Q: The target is RutF, a bacterial NADH-FMN oxidoreductase of the flavin reductase family: MRKDLGVKAYLYPQPTLVIATYNEDGSTNAMVAAWGSISDTNQVAIYVAHSHKTMPNILARKAFTVSMATAKNIKAIDYLGVTSGNKVADKFAHSGLTSVKSAHVDAPLIAELPLALECKLVSYDEDSELLLGEIVNVSVDDSALDETGKLSVEKLAPVCYDSAGHGYYVMERRVGNAFSDGKLL

The starting design is an 88-residue minibinder: SNDVARTLRLLQAVYDLSGDMDSFARDEMESLIKELEEHVRNGEDLTEVKRARFRRSFLILLERVANDDSPAGRRMRDGFEEMIDILR

How does it sit on the target?

A: Mainly through its second and third helices. On helix 2, the binder's Phe24 nestles against the target's Met31, His52 and Gly81 to Ser84, while Asp27 and Glu30 form salt bridges with the target's Lys87. On helix 3, Arg53 and Arg56 pair with the target's Glu129, Leu59 rests on its Trp35, and Glu63 hydrogen-bonds to its Tyr161. All structures and outcomes here come from computation, and none has been checked by experiment.

Q: What does p.Arg56Ile do, on helix 3?

A: Predicted binding is weaker. Arginine lies against the target's Trp35 and Tyr47, hydrogen-bonds to the Ser128 backbone and pairs with Glu129. Isoleucine has neither the reach nor the charge, which probably explains why the variant cannot be placed reliably. The starting design remains the template, the best design so far.

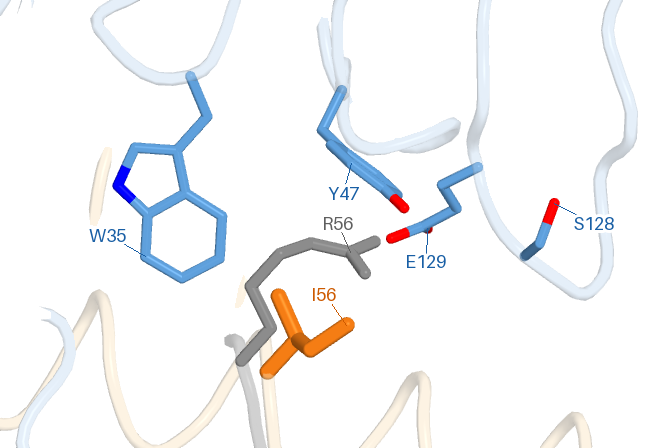
The site of p.Arg56Ile, with the old side chain gray, the new one orange, and target residues Trp35, Tyr47, Ser128 and Glu129 blue. Dashes in these pictures mark polar contacts in a single prediction; the description keeps to bonds found in a majority of the models.

Q: What about p.Glu35Arg on helix 2, with p.Arg53Tyr, p.Leu59Gln and p.Arg64Ala on helix 3?

A: Together they are predicted to destabilize the complex greatly, and are dropped. The template's Glu35 only grazes the target's His50, but Arg53 pairs with Glu129, Leu59 touches Trp35, and Arg64 bonds to the Gly81 backbone. No dependable binding mode emerges, and no single substitution can be blamed.

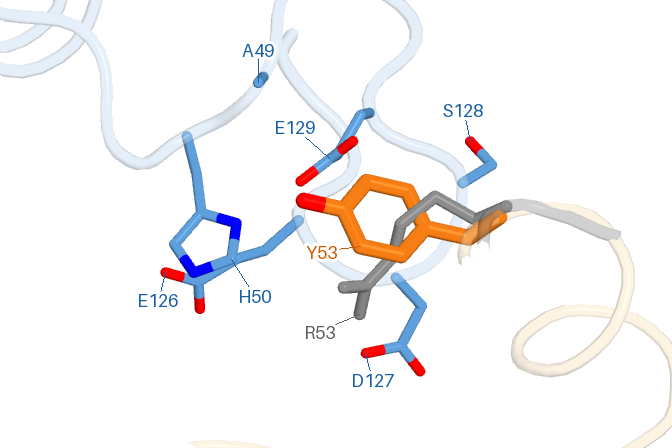
The p.Arg53Tyr change, overlaid on the template's pose, near target His50 and Glu126 to Glu129.

Q: And p.Asn67Tyr, in the loop after helix 3?

A: It is predicted to stabilize the complex. Asparagine only brushes the target's His166, whereas tyrosine lies against it and hydrogen-bonds to the Gly165 backbone. A longer aromatic side chain with a polar tip seems to suit this target loop. This variant becomes the template.

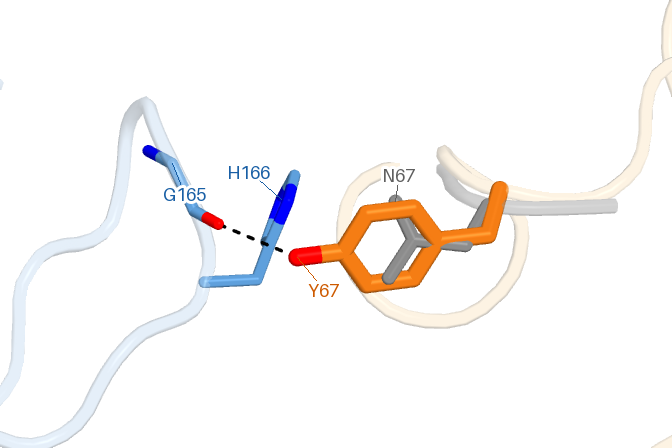
A close-up of p.Asn67Tyr with target Gly165 and His166.

Q: Suppose p.Ser31Asn on helix 2 joins p.Lys50Pro, p.Ile60Phe and p.Glu63Asp on helix 3?

A: Predicted binding is far weaker, so the template stays. There, Ser31 skims the target's His50 and Ser51, Lys50 touches Asp127, Ile60 touches Trp35, and Glu63 bonds to Tyr161. The variant's placement is uncertain. Proline disrupts helices and is a plausible culprit, but it is not isolated.

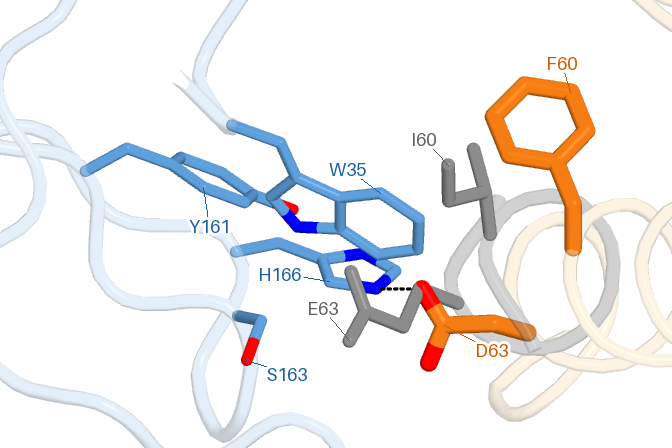
The p.Glu63Asp and p.Ile60Phe changes beside target Trp35, Tyr161, Ser163 and His166.

Q: How does p.Glu63Thr fare alone?

A: It is predicted to destabilize the complex sharply and is not kept. The binder's backbone still bonds to the target's His166, but the Tyr161 hydrogen bond and Ser163 contact vanish. The binder's Leu59 and Ala66 also lose Trp35 and His166, respectively. Short, branched threonine apparently cannot replace a carboxylate that secures this end of the helix.

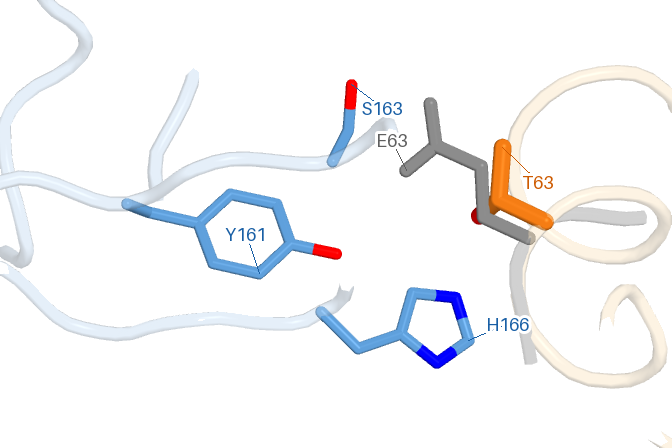
Target Tyr161, Ser163 and His166 around p.Glu63Thr.

Q: What follows from p.Ser23Gln and p.Glu35Tyr on helix 2, plus p.Arg53Trp and p.Tyr67Phe?

A: Much weaker predicted binding, leaving the template as it is. Its Ser23, Arg53 and Tyr67 hydrogen-bond to the backbones of target Ser84, Asp127 and Gly165, respectively, while Glu35 contributes little contact. Removing a charge and hydroxyl groups while adding bulk could hurt, but without a trustworthy pose the cause stays open.

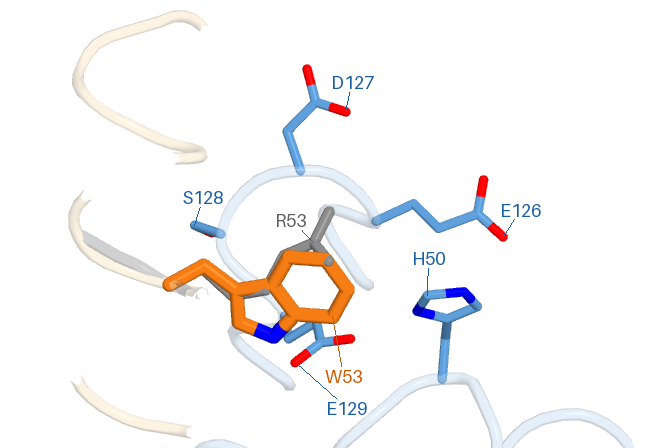
The p.Arg53Trp change, superimposed on the template's pose, by target His50 and Glu126 to Glu129.

Q: What about p.Ile60Val, on helix 3?

A: The complex is predicted to be less stable, and isoleucine stays. Both residues touch the target's Trp35, so the contacts do not explain it. Valine, one carbon smaller, may cover the ring less fully.

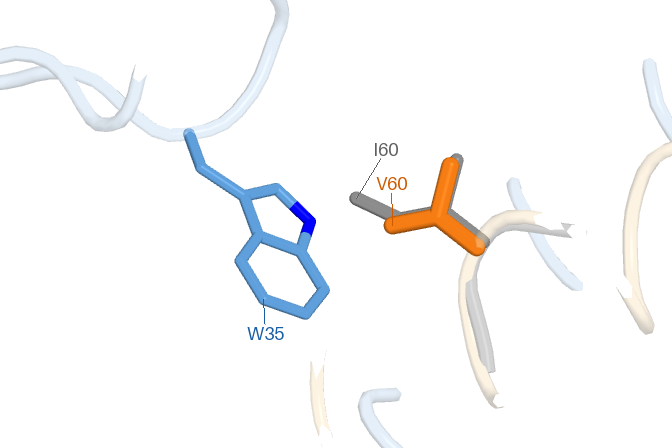
A close-up of p.Ile60Val against target Trp35.

Q: And p.Phe24Tyr and p.Glu28Thr on helix 2, together with p.Arg64His?

A: Predicted binding is stronger, and all three enter the template. Tyr24 keeps phenylalanine's contacts with the target's His52 and Gly81 to Thr83, loses Met31, and gains a backbone-to-backbone hydrogen bond with Val82. Thr28 hydrogen-bonds to His52, which glutamate merely touched. His64 leans on Val82 instead of bonding to Gly81. The binder's Glu63 gains a bond to His166, though Leu59 and Ile60 leave Trp35. The fit around His52 and Val82 may be better, but the credit belongs to the set.

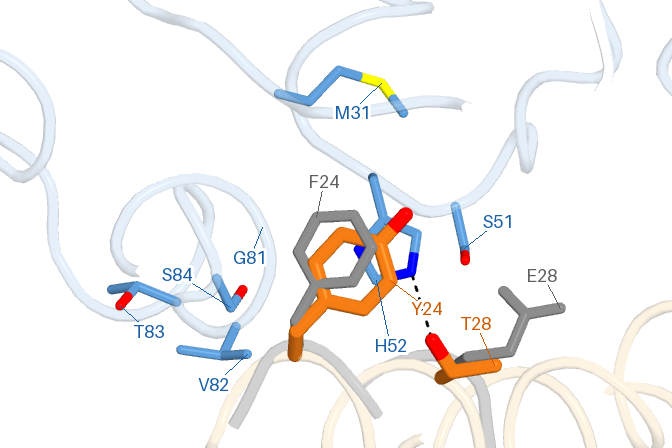
The p.Phe24Tyr and p.Glu28Thr changes among target Met31, Ser51, His52 and Gly81 to Ser84.

Q: How do p.Leu59Ile, p.Glu63Lys and p.Tyr67Phe do together?

A: They are predicted to destabilize the complex and are set aside. Ile59 loses leucine's faint contact with the target's Trp35. Lys63 bonds to Ser163 but only touches Tyr161 and His166, glutamate's hydrogen-bond partners. Phe67 still meets His166 but lacks the hydroxyl that now bonds to its backbone. These losses may outweigh a new bond from the binder's Tyr24 to His52.

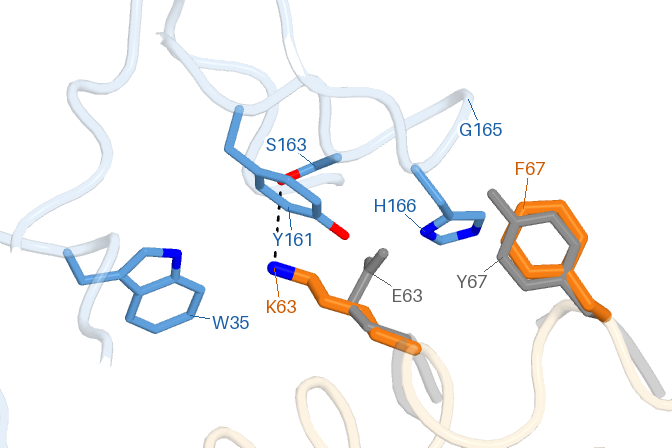
The p.Glu63Lys and p.Tyr67Phe changes with target Trp35, Tyr161, Ser163, Gly165 and His166.

Q: What happens with p.Tyr24Gly?

A: Predicted binding weakens, so tyrosine stays. The backbone bond to the target's Val82 survives, but the packing against His52 and Gly81 to Thr83 goes, as does the bond from the binder's Thr28 to His52. This hollow seems to need a side chain to fill it, and glycine may also loosen the helix.

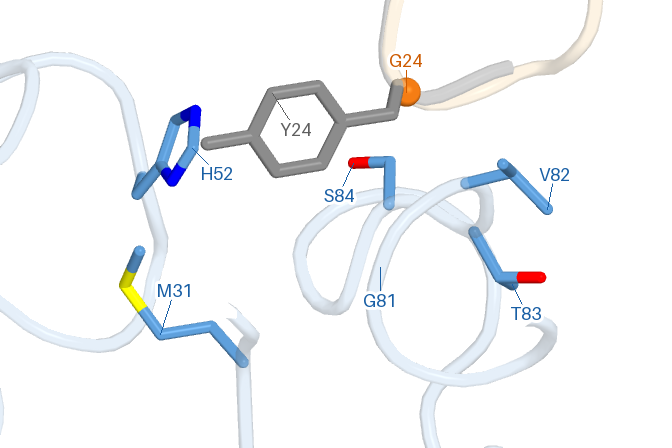
Target Met31, His52 and Gly81 to Ser84 surrounding p.Tyr24Gly.

Q: And p.Val49Lys, on helix 3?

A: This is predicted to destabilize the complex and is not carried forward. Valine sits against the target's Asp127 and Ser128; lysine touches only Asp127, without a salt bridge. The binder's Arg53 also loses its pairing with Glu129, and Arg56 leaves Tyr47. A compact side chain probably seats the helix better, even beside an acidic loop.

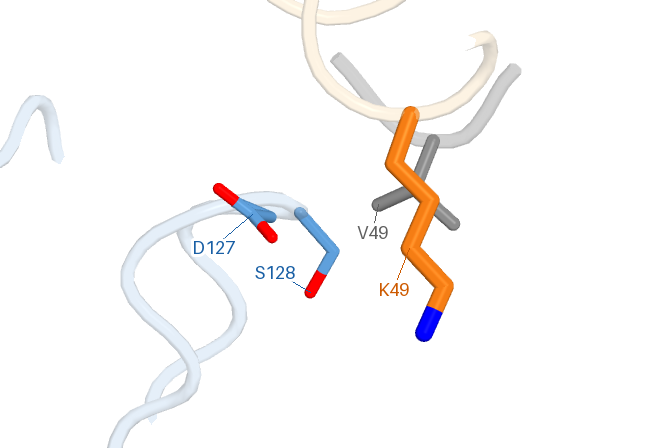
A close-up of p.Val49Lys with target Asp127 and Ser128.

Q: What does p.Leu62Lys do, further along that helix?

A: It strengthens predicted binding and joins the template. Leucine has no lasting target contact, and lysine comes near the target's Lys8, a like charge that would normally be unfavorable. The binder's Leu59 regains Trp35, but the contacts offer no clear explanation.

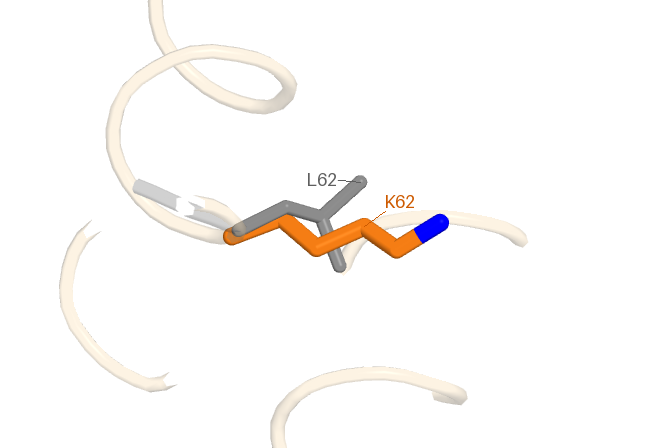
The site of p.Leu62Lys, with no target residue near enough to draw.

Q: What about p.Ser23Thr, p.Leu32Met and p.Asn42Ala on helix 2, with p.Glu63Asp?

A: The combination is predicted to stabilize the complex and becomes the template. Thr23 keeps serine's bond to the target's Ser84 backbone and adds contact with Lys87. Positions 32 and 42 have no persistent target contact before or after. Asp63 keeps the Tyr161 bond, loses Ser163, and touches His166 instead of bonding to it. The binder's Arg53 gains a bond to the Glu126 backbone, and Arg56 pairs with Glu129 again. No substitution is isolated, but aspartate at 63, also present in an earlier poorly scoring set, can evidently be accommodated.

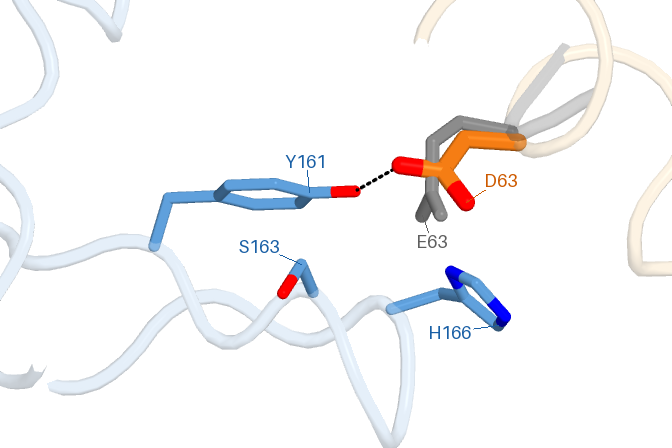
The p.Glu63Asp change beside target Tyr161, Ser163 and His166.

Q: How does p.Arg56Asp fare?

A: Predicted binding is far weaker, and arginine stays. Aspartate puts a short, negative side chain where arginine spans the target's Trp35, Tyr47 and Ser128 and pairs with Glu129. No reliable pose results. As with isoleucine, reach and positive charge are lost, and repulsion from Glu129 may add to the cost.

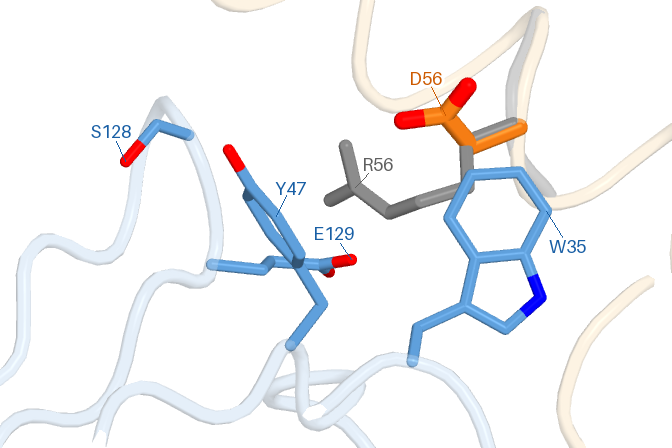
The p.Arg56Asp change, laid over the template's pose, with target Trp35, Tyr47, Ser128 and Glu129.

Q: And p.Arg53Lys?

A: Predicted binding is about the same, and the template keeps arginine. Lysine still touches the target's Glu129, but loses the salt bridge and the bonds to the Glu126 and Asp127 backbones. The binder's Arg56 loses its salt bridge too. Why this costs so little is unclear; retaining positive charge near the acidic loop may suffice.

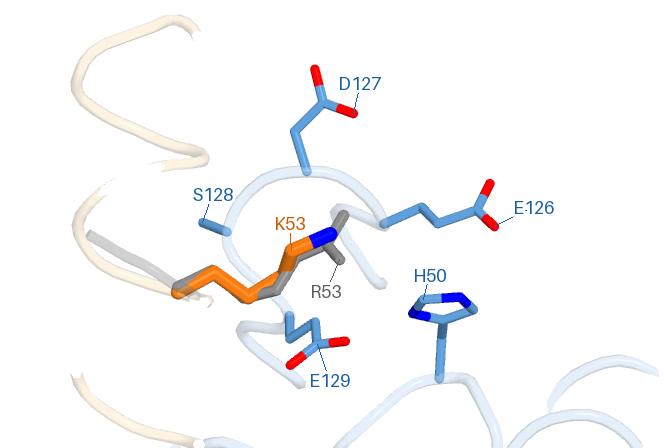
Target His50 and Glu126 to Glu129 around p.Arg53Lys.

Q: What does p.Tyr24Gln do?

A: It leaves the complex's predicted stability essentially unchanged and is not adopted. Glutamine keeps tyrosine's contacts with the target's His52, Val82 and Thr83, including the backbone bond, and adds a His52 hydrogen bond and a Ser84 contact. The binder's Thr23 loses Lys87. Set beside glycine, this suggests the site needs filling, though not necessarily by a ring.

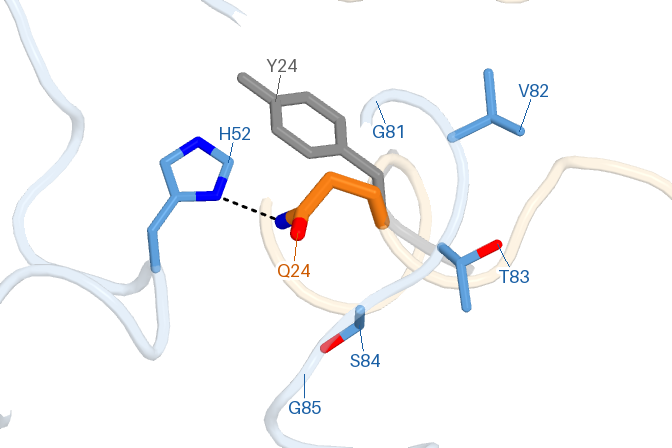
A close-up of p.Tyr24Gln with target His52 and Gly81 to Gly85.

Q: And p.Lys50Tyr, on helix 3?

A: It is predicted to destabilize the complex, so lysine stays. Tyrosine keeps the contact with the target's Asp127 and adds a hydrogen bond to it, while the binder's Arg53 gains His50 and loses Ser128. The extra bonds may not make up for the positive charge lost beside an acidic loop.

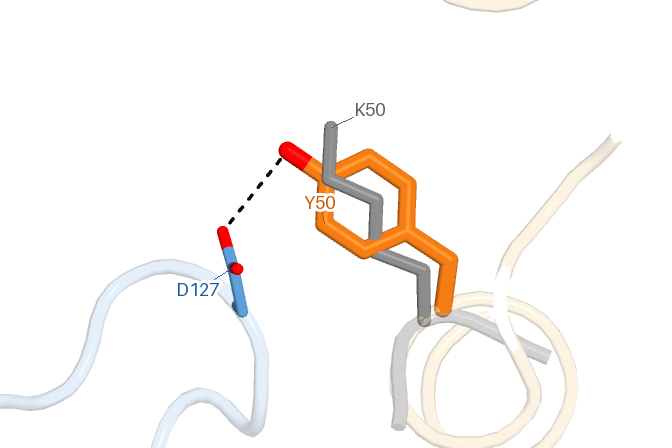
The p.Lys50Tyr change next to target Asp127.

Q: Which design is best overall?

A: The current template, with far stronger predicted binding than the start and a confidently modelled interface. It carries p.Ser23Thr, p.Phe24Tyr, p.Glu28Thr, p.Leu32Met, p.Asn42Ala, p.Leu62Lys, p.Glu63Asp, p.Arg64His and p.Asn67Tyr.

Its sequence is: SNDVARTLRLLQAVYDLSGDMDTYARDTMESMIKELEEHVRAGEDLTEVKRARFRRSFLILKDHVAYDDSPAGRRMRDGFEEMIDILR

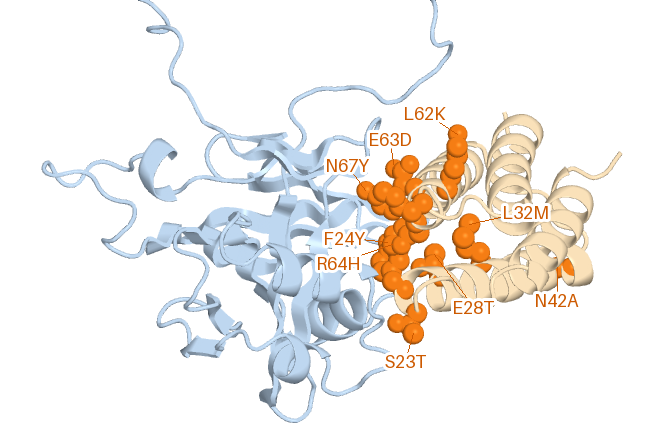
The whole final complex, with the target pale blue, the binder pale orange, and side chains that differ from the start as orange spheres.

Q: What does this target want from a binder?

A: On helix 3, the predictions favor arginine at 56, reaching across the target's Trp35 and Tyr47 to Glu129. Along the target's acidic loop they favor compact valine at 49, lysine at 50, and arginine or lysine at 53. Further on, they favor isoleucine over valine at 60, lysine over leucine at 62, a carboxylate at 63 for the target's Tyr161, and tyrosine at 67 against its His166.

On helix 2, position 24 needs a substantial side chain, such as tyrosine or glutamine, between the target's His52 and Val82. The binder's Asp27 and Glu30 stay near the target's Lys87, though neither is varied.

The predictions disfavor a short or acidic residue at 56, threonine at 63, glycine at 24, lysine at 49 and tyrosine at 50, where an added hydrogen bond does not bring stronger predicted binding.